Q: A glutamine sits on an exposed strand of this RuvC-like resolvase, near valines and leucines bordered by acidic residues. What does a 63-residue minibinder need to fit there?

The target is: MRILGVDTSLTATGLALIDIATWPPSNPPRQPGEPVSYSAQVVTVGAPKPTKDKTKQAMARRVRTLLSDIEEVFKEDRPEHVGMEALAYGARGEGAWVLPWIFGEVISLTVEYSVPLTVVATKARAKFATGNGNADKQTVLLAVNRLEPEAEVANDNEADAMSVGAVVCQKLGLPIWPVTAYRTDVVSKLGD

The starting binder is: MEVVVFRDGSLRVRFRPSEPISEEEAKAIAERIAREVFGTDDIVALTFRESNGNIKVFVRERR

Folding the sequences together gives this model.
Amino acid sequence: MRILGVDTSLTATGLALIDIATWPPSNPPRQPGEPVSYSAQVVTVGAPKPTKDKTKQAMARRVRTLLSDIEEVFKEDRPEHVGMEALAYGARGEGAWVLPWIFGEVISLTVEYSVPLTVVATKARAKFATGNGNADKQTVLLAVNRLEPEAEVANDNEADAMSVGAVVCQKLGLPIWPVTAYRTDVVSKLGD
Amino acid sequence: MEVVVFRDGSLRVRFRPSEPISEEEAKAIAERIAREVFGTDDIVALTFRESNGNIKVFVRERR
């Protein structure tokens, strides 16, 4: 089973590729709350560097290139579920129209490829990684690096994508991280 | 060039920005390595150029 975690950004979209072996069944059977065997990969993709052309169409071409890179996951190795961090409000300038556009287009990809989607609130993602919904980006990054040393998580967007992916795995009954009271609480409160 | 094999048998190949290589060349190298490591041609690869200029190729056996 492949799970894709996404944290959308114009310059540094985080992607987490999580692969869980669901066959053959473990022997002895996995205990409730015991993490599954999995692998995780992270990558940071962004729009190409801007040219001196400052037009809206030039920006749109950059966005389309980013979206094409994201779509390659769906084309070449389609996930069975997508987790996505909710869009944070407060972007200014070009981010005010570009970030909602990128977010909406990733949702549109999940519809096009008939892939289930879970959207994870920013505080839910932070709580799932650290136990504290108000944890800052560096605290989340450190916690995720302790949980995923082999993935070599390089930045906060990769950590956020990985955390969102981990939420989805536990929602599906396939936890990749130790099941705790605070992680159970996050999963019990998920919306669409 | 760095190569990592994961516990599930999947493969990551990473090229640094200083390596003069295209995404197509990187994918071809990673697929060749994966065919030898996995012992099969039935593979799937995802290739990314990262924001920092790295190229990453993730390869696994096709399901």
């Amino acid at each position: 089973m492949r799970i894709l975690g996404v944290d959308t950004s114009l310059t540094a979209t985080g992607l987490a590729l999580i692969d869980i072996a669901t066959w053959p069944p473990s022997n002895p059977p996995r205990q409730p709350g015991e993490p599954v065997s999995y692998s995780a990969q992270v990558v940071t993709v962004g729009a190409p560097k801007p040219t001196k052309d400052k037009t809206k169409q030039a920006m749109a071409r950059r966005v389309r290139t980013l979206l094409s890179d994201i779509e390659e996951v769906f084309k070449e190795d389609r996930p069975e579920h997508v987790g996505m961090e909710a869009l944070a409000y407060g972007a200014r300038g070009e981010g005010a129209w570009v970030l909602p556009w990128i977010f909406g287009e990733v949702i549109s990809l999940t519809v096009e490829y008939s892939v289930p989607l879970t959207v994870v609130a920013t505080k839910a993602r932070a709580k799932f990684a650290t136990g504290n919904g108000n944890a800052d980006k560096q605290t989340v990054l450190l916690a995720v690096n302790r949980l995923e040393p082999e993935a070599e998580v390089a930045n906060d967007n990769e950590a956020d994508a990985m955390s969102v992916g981990a939420v989805v795995c536990q929602k599906l009954g396939l936890p990749i991280w130790p099941v705790t009271a605070y992680r159970t609480d996050v999963v019990s409160k998920l919306g669409d | 060039m760095e190569v990592v094999v994961f516990r599930d048998g999947s493969l990551r190949v990473r090229f640094r920005p200083s390596e003069p290589i295209s995404e197509e060349e990187a994918k071809a190298i990673a697929e060749r390595i994966a065919r030898e490591v996995f012992g099969t041609d039935d593979i799937v690869a995802l290739t990314f150029r990262e924001s920092n200029g790295n190229i990453k190729v993730f390869v696994r056996e096709r399901r």

A: Every structure and binding effect here comes from computational prediction, not laboratory measurement. That glutamine is the target's Gln41. Each variant mutates the best binder so far, called the working design.

Q: How does F6L+R7P+S51L+R60I affect the favorability of binding?

A: It drops sharply in the prediction. In the starting binder, Phe6 rests against target Gln41, Ser51 hydrogen-bonds to the target's backbone, and Arg60 forms salt bridges with target Asp19 and Asp77. The variant has no reliable placement, so the cause cannot be traced to one mutation.

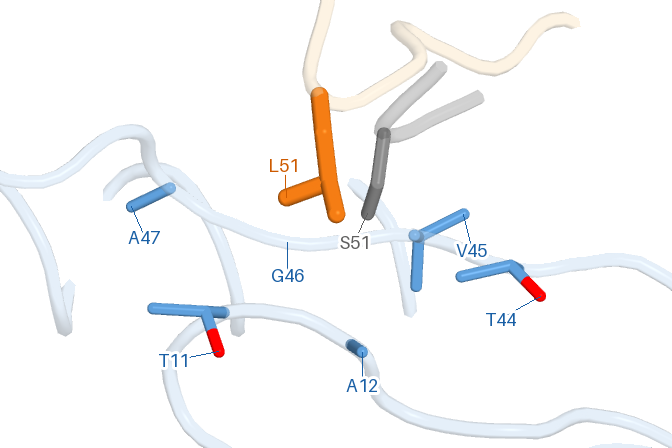
S51L near target Thr11, Thr44 and Gly46, with the old side chain gray, the new one orange and target residues blue. In every panel, a dashed line is a polar contact in that particular model; a bond that most other predictions lack is treated as absent in the text.

Q: Is F6L alone likely to hurt the interaction?

A: No, it is predicted to help. On the binder's first strand, Leu6 still meets target Gln41 and also reaches Glu150. The binder's neighboring Arg7 gains hydrogen bonds to target Glu150 and the Tyr38 backbone, perhaps because the smaller leucine lets that loop settle. This becomes the working design.

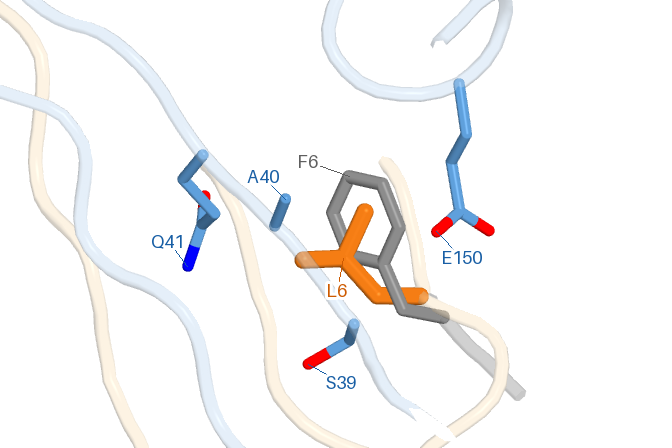
F6L beside target Gln41 and Glu150.

Q: What would you expect S51A to do to binding strength?

A: Probably nothing, by the prediction. This binder loop position loses its hydrogen bond to the target's Thr11 backbone but keeps a backbone-to-backbone bond with Thr44, which needs no serine hydroxyl. The working design stays as it is.

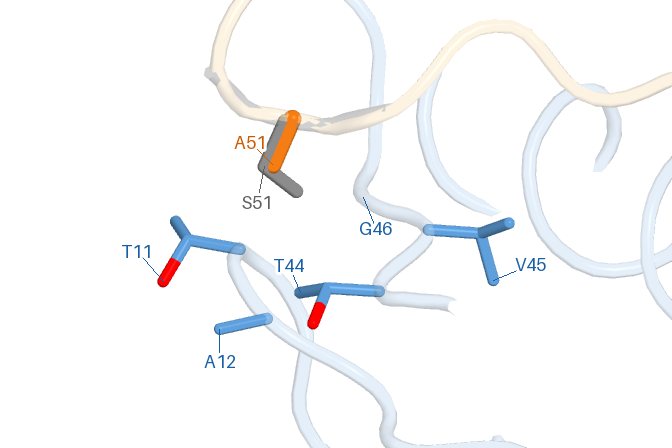
S51A beside target Thr11 and Thr44.

Q: What's the verdict on R7K+F48E+R49K+K56R?

A: Unfavorable: much weaker predicted binding, with no dependable pose. Most of these swaps preserve charge, but F48E puts a carboxylate where the binder's third strand covers target Val43, Val45 and Val73. Burying charge is costly, making it a plausible but unproven cause.

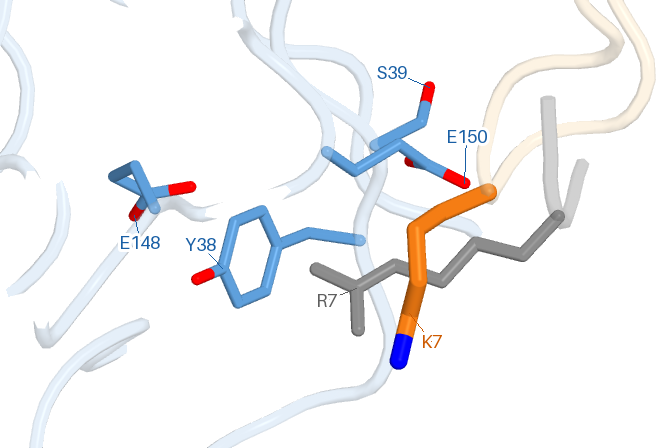
R7K near target Tyr38, Glu148 and Glu150, with the variant laid onto the earlier design's pose.

Q: Imagine the working design with only F48D+F58M changed. How does its affinity compare?

A: Its modelled affinity is far lower. Binder Phe48 and Phe58 normally cover the target's valines and Leu17. The variant docks differently, with its Asp48 at target Met1 and Thr22 and its Met58 against target Asp19. Losing hydrophobic coverage probably dislodges it, though neither mutation is isolated.

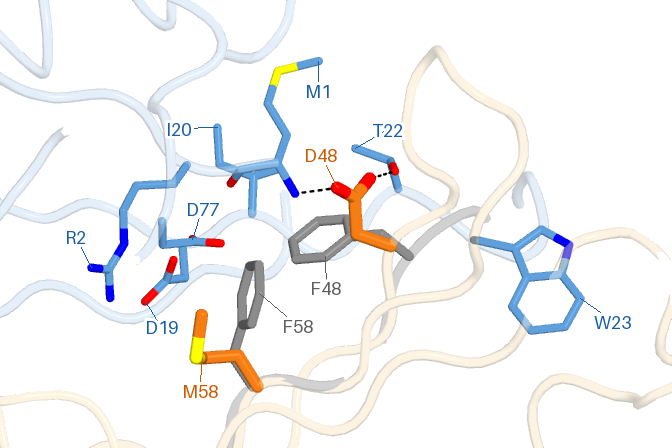
F48D+F58M near target Met1, Asp19 and Thr22, with the earlier binder laid onto the variant's pose.

Q: Evaluate L46V+R49K+E50K+F58Y: better, worse or equivalent?

A: A far worse binder in the prediction, with no trustworthy placement. In the working design, Leu46 lies against target Leu17, Glu76 and Asp77, and binder Glu50 hydrogen-bonds to the target's Thr44 backbone. Shortening the leucine, reversing the glutamate's charge or adding a hydroxyl to binder Phe58 could each contribute.

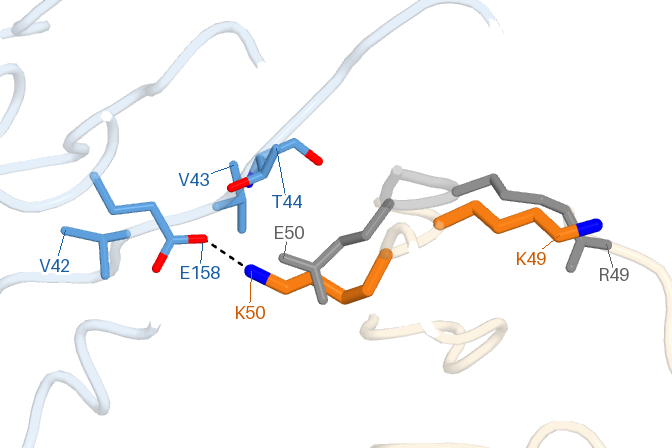
R49K+E50K near target Val43, Thr44 and Glu158.

Q: How does R60D change the favorability of binding?

A: Computed favorability falls steeply. Arg60, on the binder's fourth strand, bridges target Asp19 and Asp77 despite the target's nearby Arg2. Aspartate makes no lasting contact, and binder Val44 and Leu46 also lose touch with target Asp77. This acidic spot appears to want a long, positive side chain.

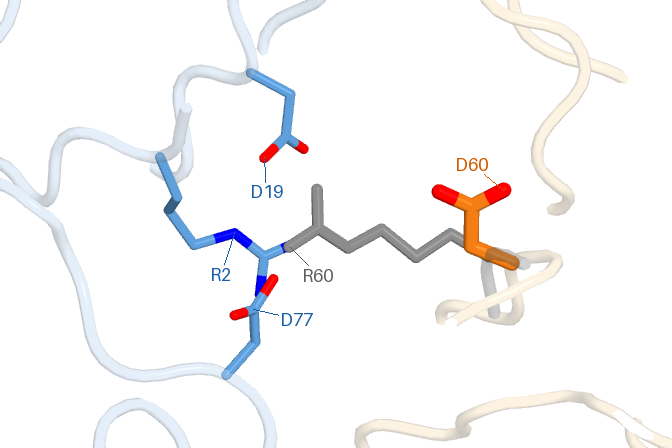
R60D beside target Arg2, Asp19 and Asp77.

Q: Is R63Q likely to harm the interaction?

A: No, the predicted interaction stays about the same. The binder's terminal Arg63 only grazes target Met1, and glutamine finds no regular partner, so there seems little to lose. Arginine stays.

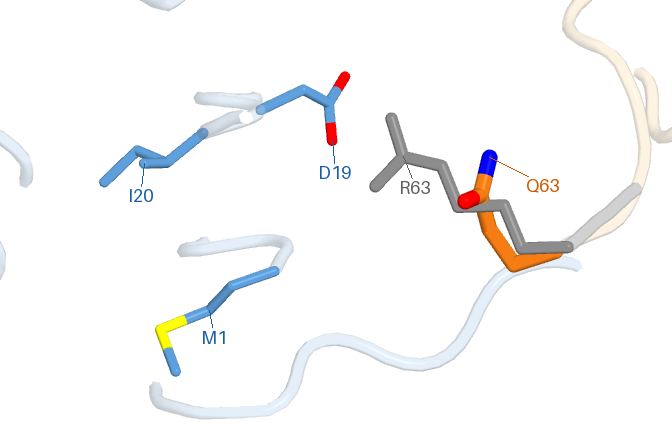
R63Q near target Met1 and Asp19.

Q: What should E2K+P17E do to binding strength?

A: It is expected to strengthen it. Glu2, on the binder's first strand, sits near the like-charged target Glu152, and lysine turns that repulsion into a salt bridge. Binder position 17 has no persistent contact before or after, so E2K is the likelier contributor, though it is not tested alone. Both join the working design.

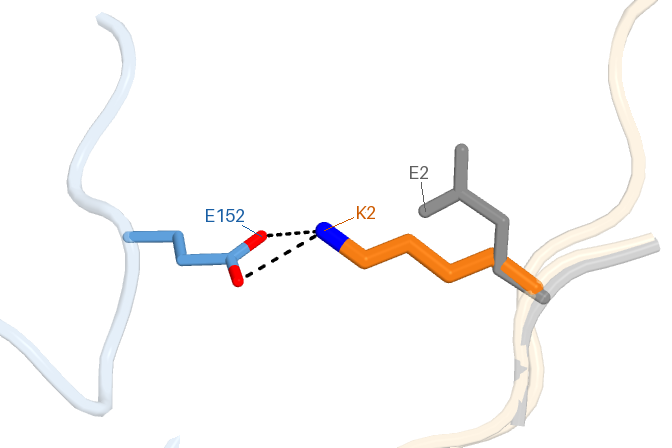
E2K beside target Glu152.

Q: What's the binding verdict on F58L?

A: Indifferent: no real predicted change. Phe58, on the binder's fourth strand, touches target Leu17, Gln41 and Val43, while leucine retains only Gln41. The thinner contacts don't explain the tolerance, although leucine does keep the position hydrophobic. Phenylalanine remains.

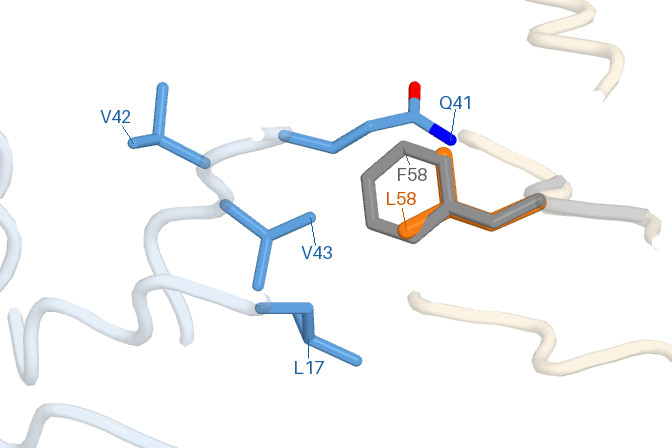
F58L beside target Leu17, Gln41 and Val43.

Q: Picture a version differing only by E23K+V37R+A45V+S51A. How does its affinity compare?

A: Predicted affinity is higher, and all four carry forward. On the binder's helix, Lys23 just brushes target Asp69 and Arg37 has no steady partner. Binder Val45 skims target Glu76, and binder Ala51 keeps the backbone bond to target Thr44. Elsewhere, binder Leu11 gains a backbone hydrogen bond to target Gln41, binder Leu46 meets target Leu17, and binder Arg63 pairs with target Asp19. The benefit may be indirect, and no single mutation can claim it.

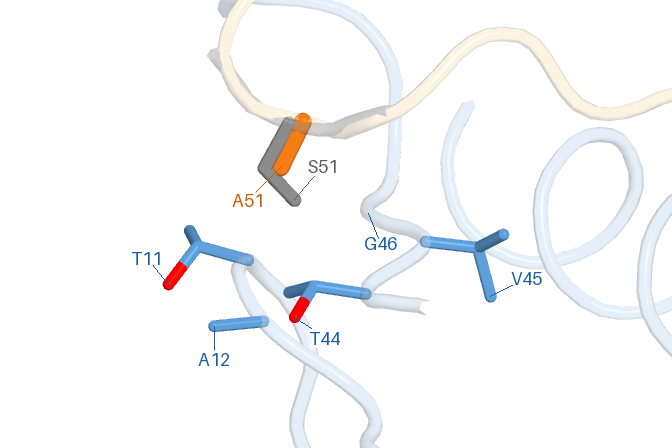
S51A near target Thr11, Thr44 and Gly46.

Q: Is F48Y+R49Y better, worse or equivalent?

A: Worse, as modelled. Binder Tyr48 keeps target Val43 and Val45 but trades Leu17 and Val73 for Leu15 and Glu72. Binder position 49 loses its faint contact, and binder Glu50 loses its bond to target Thr44. The hydroxyl may suit this oily patch poorly, but R49Y could share the blame.

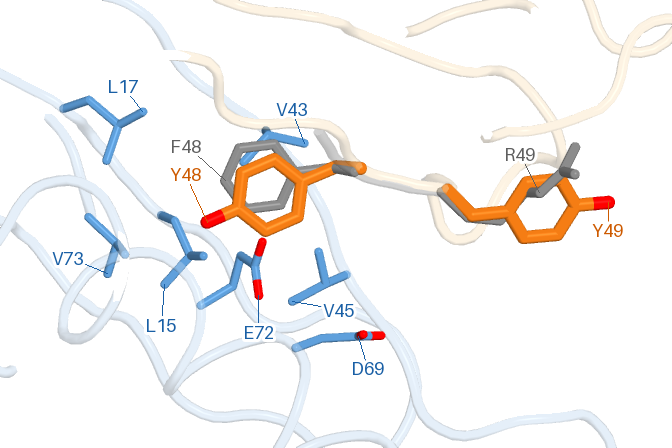
F48Y+R49Y near target Val43, Val45, Glu72 and Val73.

Q: How is the favorability of binding affected by L6F?

A: It goes down in the prediction. Phenylalanine touches target Gln41 and Glu150 just as leucine does, but binder Arg7 loses its hydrogen bonds to target Tyr38 and Glu150. This mirrors F6L and suggests that the ring disturbs the adjoining loop.

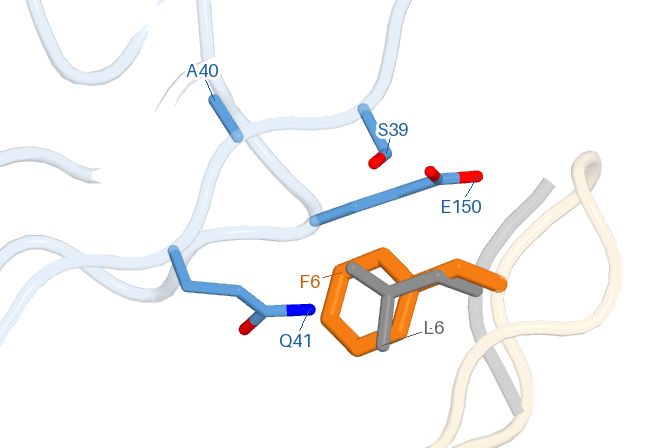
L6F beside target Gln41 and Glu150.

Q: Would L6N+E50A+F58V+R63V hurt the interaction?

A: Yes, it is predicted to hurt badly. Binder Asn6 hardly reaches target Gln41, and binder Val58 misses target Leu17 and Val43. E50A removes a hydrogen bond to target Thr44, and R63V removes a salt bridge to target Asp19. Gains elsewhere apparently cannot offset these combined losses.

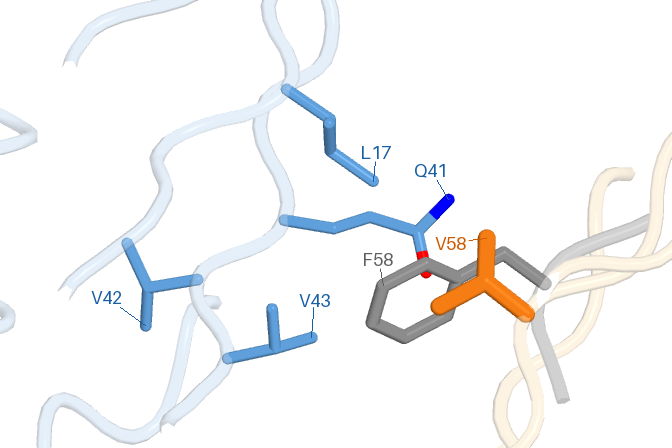
F58V beside target Leu17, Gln41 and Val43.

Q: What do you expect from K56N+F58W?

A: Much weaker binding, according to the prediction. On the binder's fourth strand, Asn56 lacks lysine's hydrogen bond to the target's Val42 backbone, and binder Trp58 keeps target Leu17 and Gln41 but loses Val43. Binder Lys2 also parts from target Glu152. Shorter reach, extra bulk or both may shift the sheet.

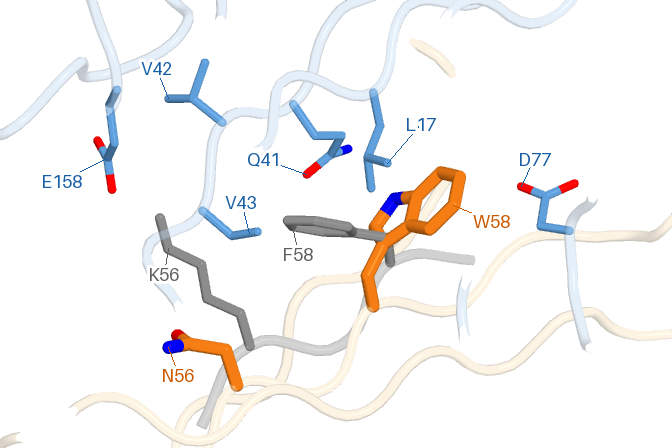
K56N+F58W near target Leu17, Gln41, Val42 and Val43.

Q: And the verdict on R7W?

A: Indifferent: computed binding is about the same. Tryptophan gives up this binder loop's salt bridges to target Glu148 and Glu150, but lies against target Ser37 and Tyr38 and keeps the hydrogen bonds to Tyr38 and Glu150. Packing may compensate for the lost charge pairing. Arginine is retained.

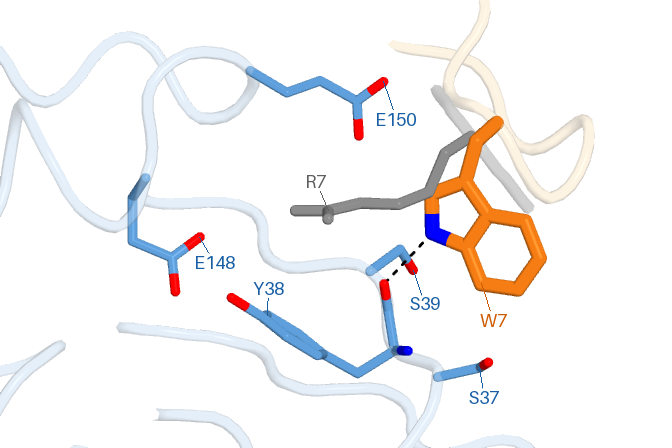
R7W near target Ser37, Tyr38, Glu148 and Glu150.

Q: Suppose the only difference is F48L. How does affinity compare?

A: Predicted affinity is comparable. Binder Phe48 spans target Leu17, Val43, Val45 and Val73, whereas leucine reaches only Val43. Binder Leu46 picks up target Val73, which may partly compensate. The working design is unchanged.

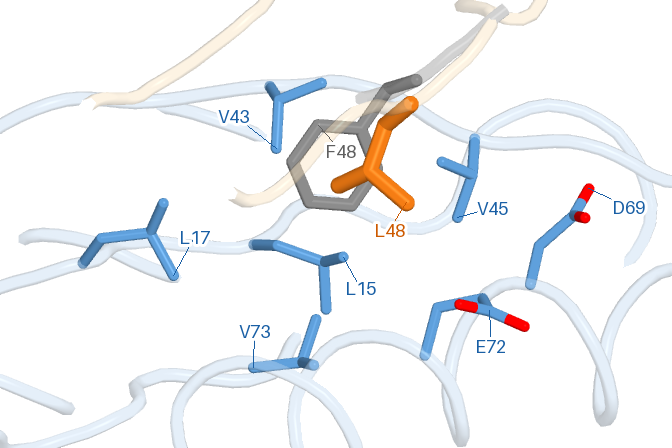
F48L near target Leu17, Val43, Val45 and Val73.

Q: Which design comes out best overall?

A: The one carrying E2K+F6L+P17E+E23K+V37R+A45V+S51A. It is predicted to bind far better than the start, with a confidently modelled interface.

Its sequence is: MKVVVLRDGSLRVRFRESEPISKEEAKAIAERIARERFGTDDIVVLTFREANGNIKVFVRERR

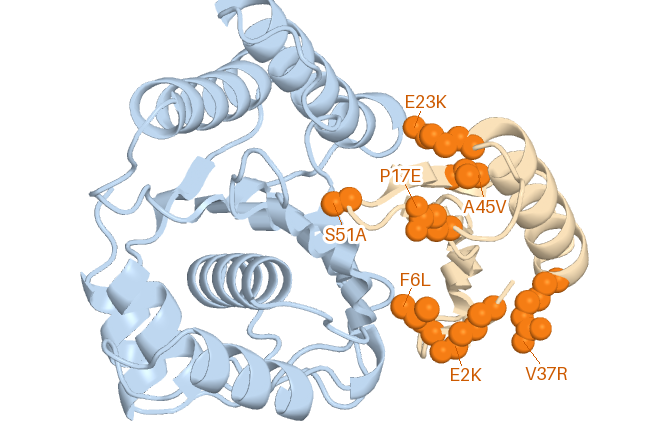
The final complex, with the target pale blue, the binder pale orange and side chains that differ from the start as orange spheres.

Q: So what does this target want from a binder?

A: The predictions favor a sheet whose Leu46, Phe48 and Phe58 cover the target's Leu17 and valines. Leucine is tolerated at binder position 48 or 58, each tried separately. Variants with an acid or tyrosine at 48, or methionine, tyrosine, valine or tryptophan at 58, fare worse, though always alongside other mutations.

Around that patch, they favor positive charge facing the target's acids: most clearly binder Arg60 at target Asp19 and Asp77, and probably binder Lys2 at target Glu152. Leucine beats phenylalanine at binder position 6, while position 7 accepts arginine or tryptophan and position 51 serine or alanine. Binder Glu50 and Lys56 hydrogen-bond to the target's backbone and seem worth keeping, although neither is tested alone. Above all, the predictions argue against an acid at binder position 60 and suggest keeping charge out of the hydrophobic center.